A nanobody against archaeal ribosomal protein eL31

The starting design is a 124-residue nanobody modelled against archaeal eL31, a protein of the large ribosomal subunit. Its CDR3 loop runs along a target strand and over the neighbouring helices, while CDR1, CDR2 and part of the framework cover an adjoining surface. All structures and binding outcomes described here are predicted by computer, not measured in the laboratory.

Target sequence: MERVYTVPLGRAWNAQGYRRSEKAMTLLKEFTKRHMKPTEIVIDTAVNEAIWARGIYKPPRKIRVKMTRDGEGVVTVTMAEGEG

Starting nanobody: QVQLVESGGGLVQAGGSLRLSCAASGFTVSTSFMGWYRQAPGKQRELVAAILSSGRIFYGDSVKGRFTISRGNAKNTVYLQMNSLSVEDTAVYYCARLKYRFGPDDGPEGDYYWGQGTQVTVSS

Folding the sequences together gives this model.
Amino acid sequence: MERVYTVPLGRAWNAQGYRRSEKAMTLLKEFTKRHMKPTEIVIDTAVNEAIWARGIYKPPRKIRVKMTRDGEGVVTVTMAEGEG
Amino acid sequence: QVQLVESGGGLVQAGGSLRLSCAASGFTVSTSFMGWYRQAPGKQRELVAAILSSGRIFYGDSVKGRFTISRGNAKNTVYLQMNSLSVEDTAVYYCARLKYRFGPDDGPEGDYYWGQGTQVTVSS
């Protein structure tokens, strides 16, 4: 099963500055848990690179990702193709 | 098995330098998100320096210009060169590797593989 989401990460900016990119990763995982009900989450390297692209303090306010759930319930999060 | 072993900590006078090493096994450092964190007494663990899979490097504001993260691909090791040390740099320093696979109940500390830590103490 595949779904594309624009995941809001703006609440990460409410965290202390040195924690913002880490908080963005947490928000992405929480969103994935709510919408895909995974047994396990695998975050692709490209997604990690996109969140940290401007360093520790400046995560994106949203990220467009594809979530693919397999038969075991493992959800893989990858960058969405196209105009995302 | 993923392992991270830090070394190079110790006691140093203010203004001095130390070089920390993190020997890694079970994965390739040169293609991984690697970081140095530190935890001072009574404070939360904070990210000091990171090197991304792409090789891009970031520092926390309090260490920028004084600390340098690097990796030695032949030795599968990450380094932290710490110059111009002050008493505020006193902490346990941890090497970390970001996980890319997470269980549903993992908290933020479960996001990384951690080394055992190495104590850095800066005296005035």

Numbering is sequential along each chain and follows no antibody scheme. Binder F33, L47 and L52 gather around target W52, and binder S53 and S54 hydrogen-bond to target E49. The backbones of binder Y100 and F102 pair with those of target I43 and I41. Every change is made in the binder, and each round is compared with the baseline, the best design so far.

Round 1 tries P104V in CDR3, where the proline rests on target T39 and makes a backbone hydrogen bond to target K33. Predicted binding is essentially unchanged. Valine gives up that bond but reaches target P38, and binder Y112 gains a hydrogen bond to target E22, so gains and losses may cancel.

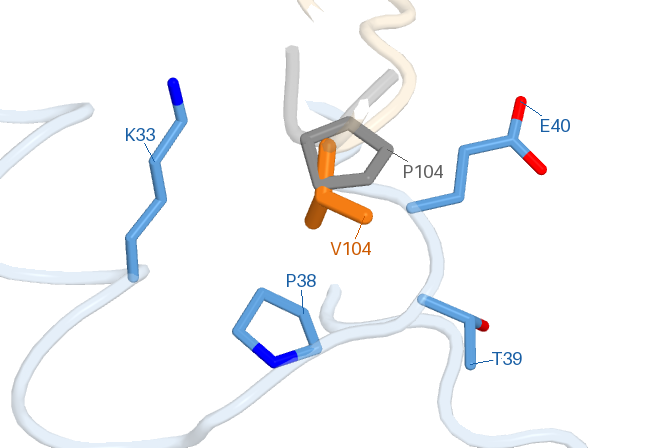
P104V beside target K33, P38, T39 and E40, with the old side chain gray, the new one orange and target residues blue. The close-ups each come from a single predicted structure, whose polar contacts are dashed; only those that persist from model to model count as bonds in the text.

Round 2 tests I57T/P104V, pairing the same proline change with one at a CDR2 residue that has no steady target contact. The design ranks about level with the baseline. T57 finds no lasting partner either, while V104 touches target P38 and T39 and this time keeps the bond to target K33. Both positions seem tolerant of these changes.

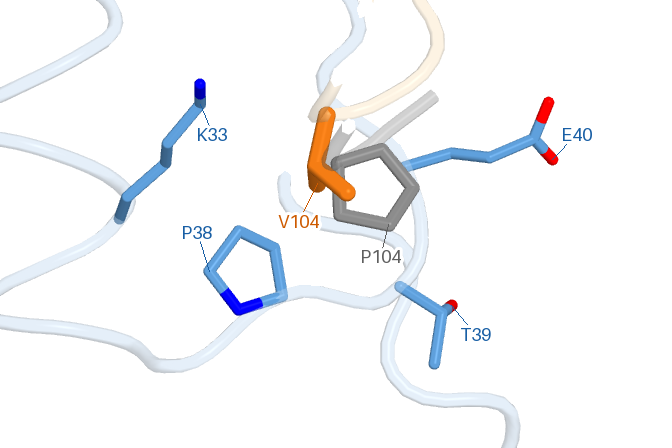
P104V with target K33, P38, T39 and E40.

Round 3 makes L52K in CDR2, replacing a leucine that lies against target E49 and W52. It ranks worse, and the complex cannot be modelled reliably. Although lysine could in principle pair with the glutamate, nonpolar cover for the tryptophan probably matters more.

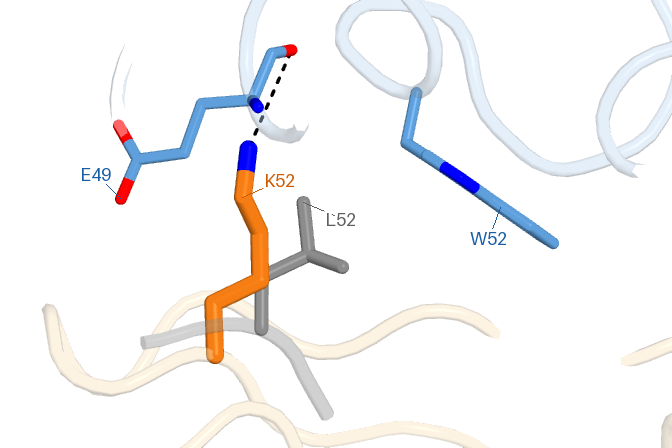
L52K with target E49 and W52.

In round 4 the change is F33A, at the CDR1 ring that meets target W52. Predicted binding is reduced, with no dependable placement of the binder. Alanine is presumably too small to supply the same packing surface.

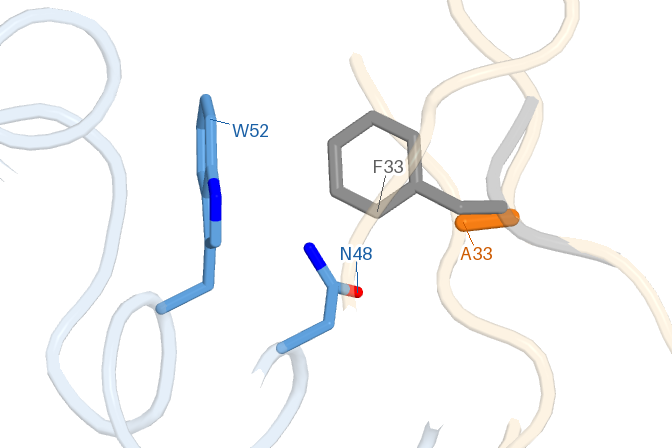
F33A overlaid on the baseline's pose, with target N48 and W52.

Round 5 combines R101K/G103T in CDR3. The arginine lies along target E40 and V42 and forms a salt bridge with the glutamate, while the glycine grazes target K33 and T39. The pair ranks about the same. K101 keeps the packing without the bridge, and T103 makes no steady contact. Nearby, binder D105 gains a bridge to target K33 and binder P104 packs more extensively, which may compensate.

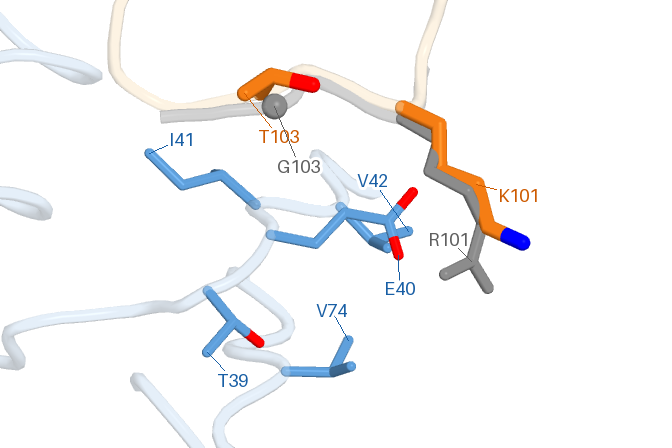
R101K/G103T with target T39, E40, I41 and V42.

Round 6 tries S54T in CDR2, where serine hydrogen-bonds to target E49 through both backbone and side chain. The variant is predicted to bind more weakly, and its pose is uncertain. Threonine retains the hydroxyl, so its extra methyl group may crowd the site or turn that hydroxyl away.

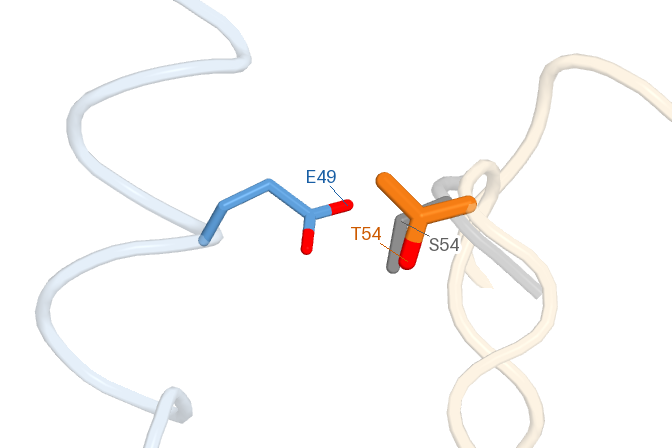
S54T overlaid on the baseline's pose, with target E49.

Round 7 makes R101E/Y112H, changing the partner of target E40 and a CDR3 tyrosine that brushes target E22 and W52. This ranks worse and yields no trustworthy complex. Repulsion between the new glutamate and target E40 is plausible, but the two changes cannot be separated.

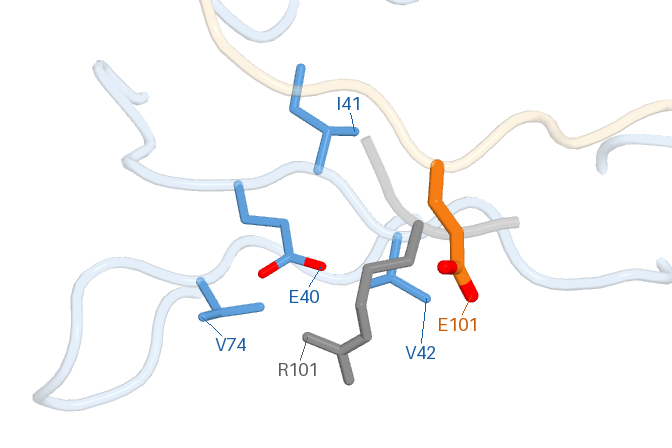
R101E with target E40, I41, V42 and V74.

Round 8 tests L52Y/S54H, at the leucine beside target W52 and the serine bonded to target E49. Predicted binding is reduced, and the new contacts cannot be assigned. The larger rings may not fit this close to the helix, though either change could be responsible.

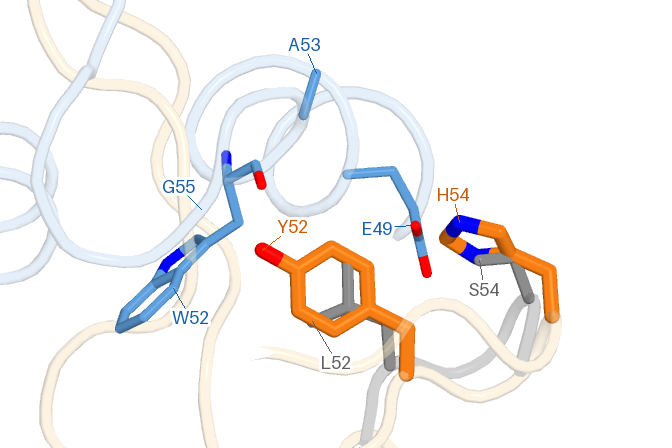
L52Y/S54H overlaid on the baseline's pose, with target E49, W52, A53 and G55.

Round 9 makes F102L in CDR3, where the ring contacts target K29, I41 and I43. The design ranks better and replaces the start as the baseline. Leucine still meets target K29 and I43 and keeps the backbone pairing with target I41. Binder G103 gains a backbone hydrogen bond to target K29, and binder P104 settles against target K33 and P38, although binder Y100 loses its packing with target N48. A smaller hydrophobic side chain may let the loop seat more closely.

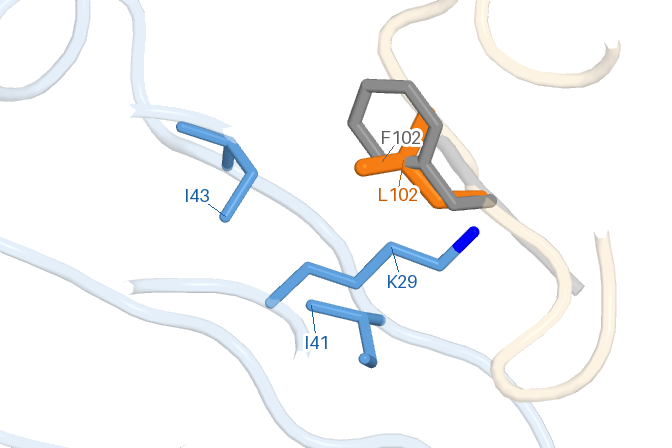
F102L with target K29, I41 and I43.

Round 10 tries Y112F, removing the hydroxyl from a tyrosine that now only skims target E22. It ranks far worse, with no reliable pose. So light a contact does not explain the size of the effect, although the hydrogen bond seen in round 1 suggests a role for the hydroxyl.

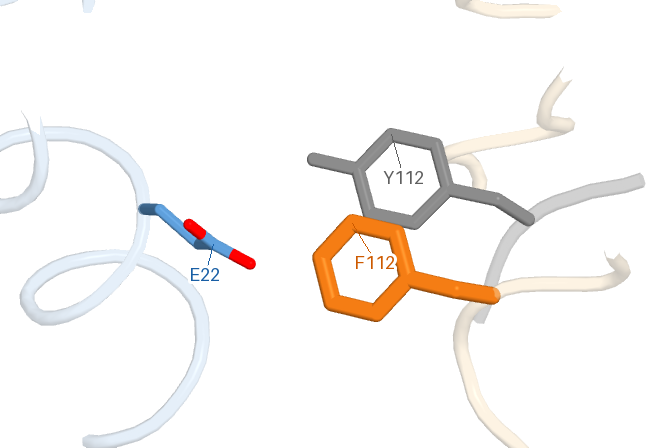
Y112F with target E22.

In round 11 the change is P108D, at a CDR3 proline in faint contact with target T26. Predicted binding is reduced. Aspartate lies against that threonine and hydrogen-bonds to it, and binder L98, Y100 and P104 regain contacts. However, binder G103 and D111 lose contacts with target K29, and the baseline's bridge from binder D105 to target K33 breaks. These losses may outweigh the gains.

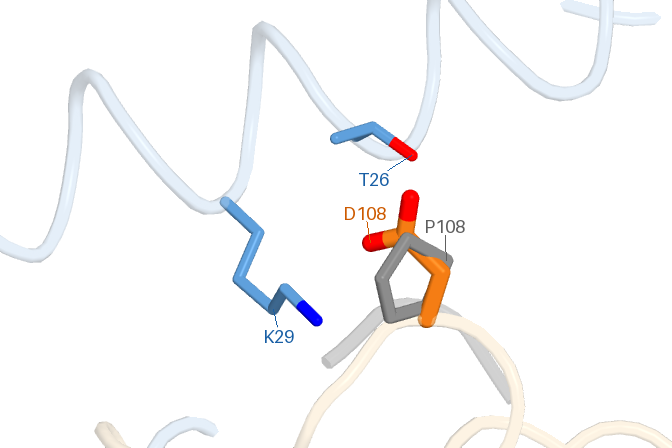
P108D with target T26 and K29.

Round 12 makes D105R, reversing the charge of the CDR3 residue paired with target K33. The variant ranks worse. Arginine finds no steady partner, and binder D111 loses its packing against target K29, despite new hydrogen bonds from binder D61 and P104. This lysine-bearing surface probably suits an acidic neighbour better.

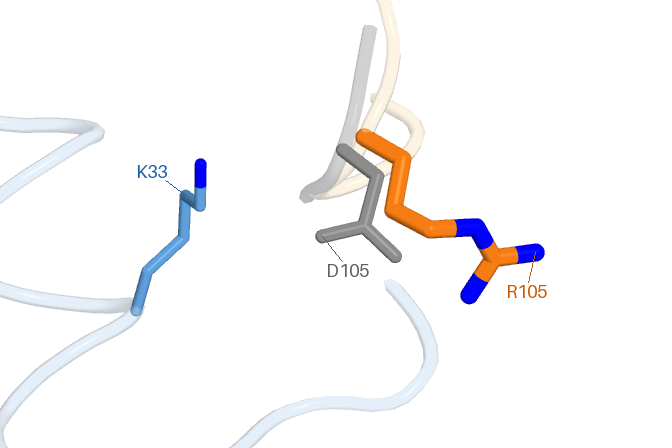
D105R with target K33.

Round 13 combines F58V/P108D. The CDR2 phenylalanine covers target W52, A53 and G55, and the proline grazes target T26. This design is predicted to bind more tightly, and both changes enter the baseline. V58 contacts target W52, G55 and I56, while D108 hydrogen-bonds to target T26. Binder R56 gains a salt bridge to target E49 as binder S54 loses its backbone bond there. Since P108D alone ranks worse, F58V appears to make the difference, perhaps by fitting the target loop more compactly, but it is not tested alone.

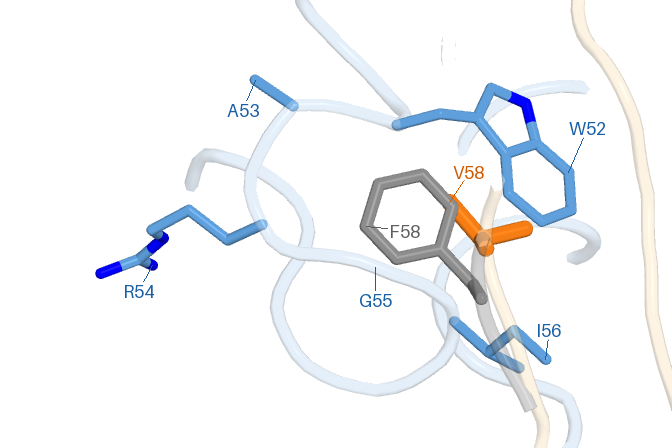
F58V with target W52, A53, G55 and I56.

Round 14 tries L52E at the leucine resting on target W52. Predicted binding is greatly reduced, and no convincing complex emerges. Glutamate likely sacrifices nonpolar contact while bringing a like charge near target E49. Together with the lysine and tyrosine variants, this suggests a site for a medium-sized hydrophobic residue.

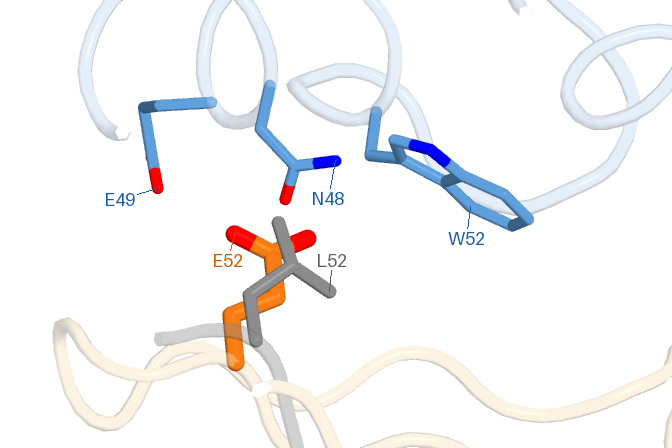
L52E overlaid on the baseline's pose, with target N48, E49 and W52.

Round 15 makes R101F, at the arginine that lies against target E40 and bridges to it. The design ranks far worse, and its placement is unreliable. Lysine is tolerated in round 5, whereas the glutamate and phenylalanine variants fall back, so a long, positive side chain seems preferred.

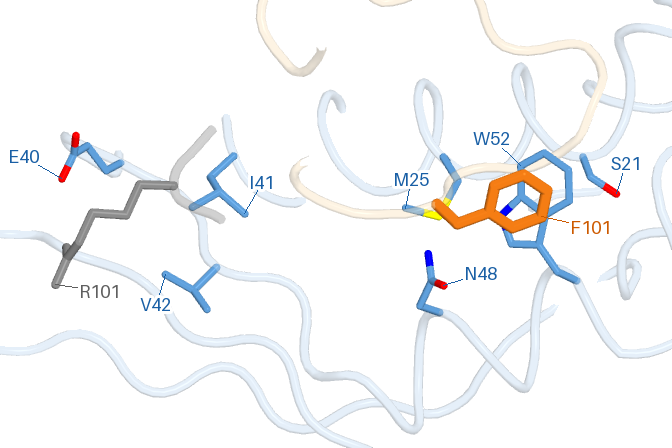
R101F with target residues including M25, E40, V42 and W52.

In round 16 the change is L98Y, at a CDR3 leucine that only just reaches target M25 and N48. Predicted binding is greatly improved, and this becomes the baseline. Tyrosine presses against target M25 and I43, probably filling hydrophobic space that leucine leaves open. Hydrogen bonds also form from binder R45 to target R19 and from binder S53 to target E49, while the binder's R56 bridge and some packing by its Y100 and L102 are lost.

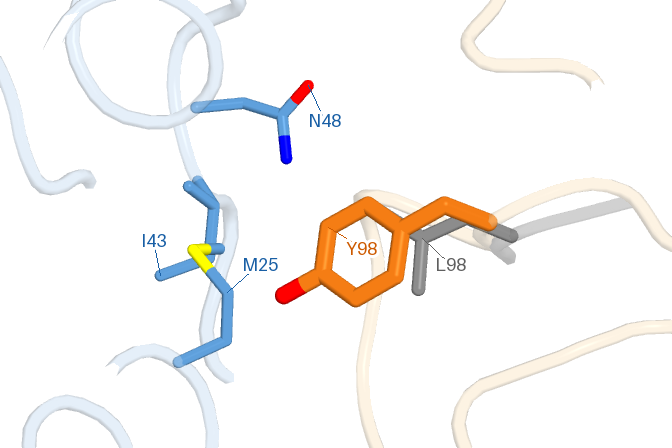
L98Y with target M25, I43 and N48.

Round 17 tests Y100W in CDR3, where tyrosine pairs its backbone with target I43 and leans on target T45 and N48. It ranks far worse and cannot be placed with confidence. The bulkier indole may disturb the strand pairing.

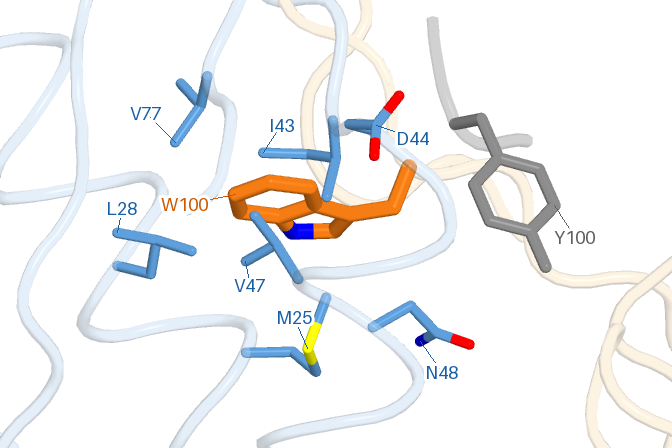
Y100W overlaid on the baseline's pose, with target residues including I43, D44, V47 and N48.

Round 18 makes D108Y, replacing the aspartate that touches and hydrogen-bonds to target T26. The variant is predicted to bind much more weakly, with no settled pose. Proline and aspartate both permit a defined complex, so the ring's size may matter more than the missing carboxylate.

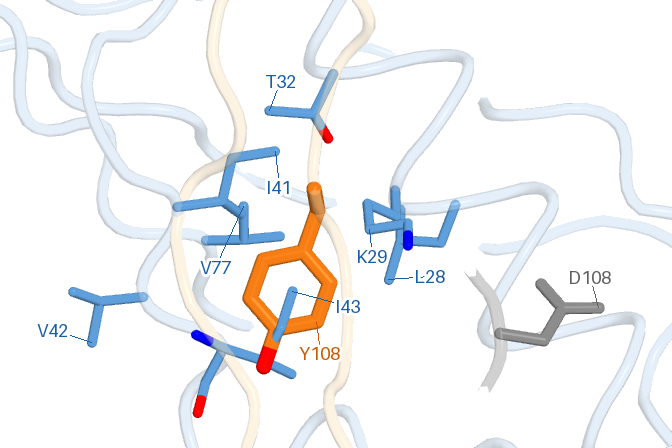
D108Y overlaid on the baseline's pose, with target residues including L28, K29, T32 and I41.

Round 19 tries Y59F, at a CDR2 tyrosine on the fringe of target I56 and Y57. Predicted binding is about unchanged, and the baseline stays. Phenylalanine makes the same glancing contacts, suggesting that this hydroxyl contributes little.

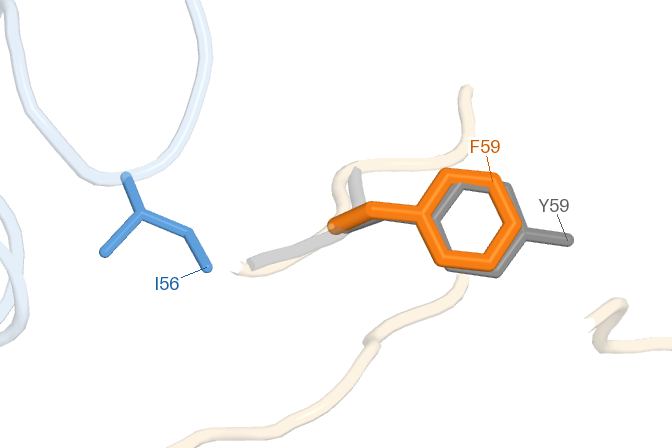
Y59F with target I56.

The best design overall is that of round 16, carrying F58V/L98Y/F102L/P108D. It ranks far better than the start, and its interface is predicted with confidence.

Final nanobody: QVQLVESGGGLVQAGGSLRLSCAASGFTVSTSFMGWYRQAPGKQRELVAAILSSGRIVYGDSVKGRFTISRGNAKNTVYLQMNSLSVEDTAVYYCARYKYRLGPDDGDEGDYYWGQGTQVTVSS

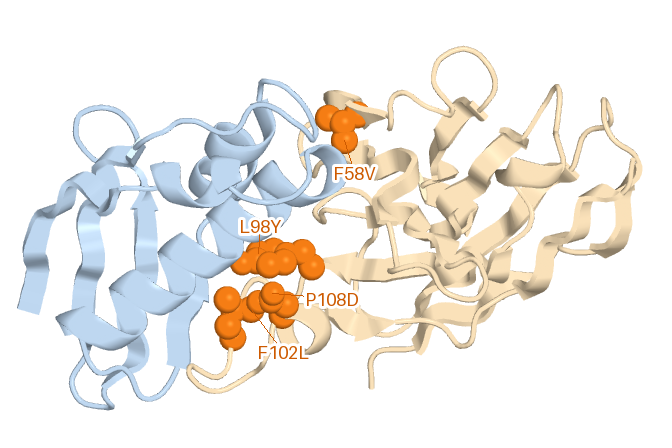
The final complex, with the target pale blue, the binder pale orange and side chains that differ from the start as orange spheres.

Against this target, the predictions favor a nonpolar cluster around target W52: an aromatic ring at binder position 33, leucine at 52 and a compact valine at 58, with a small serine at 54 bonding to target E49. Framework contacts with target Y18, R19, E22 and Y57 are present at both start and finish, but are not tested directly.

In CDR3, they favor backbone pairing with target I41 and I43, supported by tyrosines at binder positions 98 and 100 and leucine at 102. They also favor complementary charges, with a positive residue at binder position 101 facing target E40, and binder D105 and the untested D111 facing target K33 and K29. The binder changes they disfavor are shrinking F33, placing a charge at 52, adding bulk at 54, 100 or 108, removing the positive charge at 101, reversing the charge at 105 and taking the hydroxyl from Y112.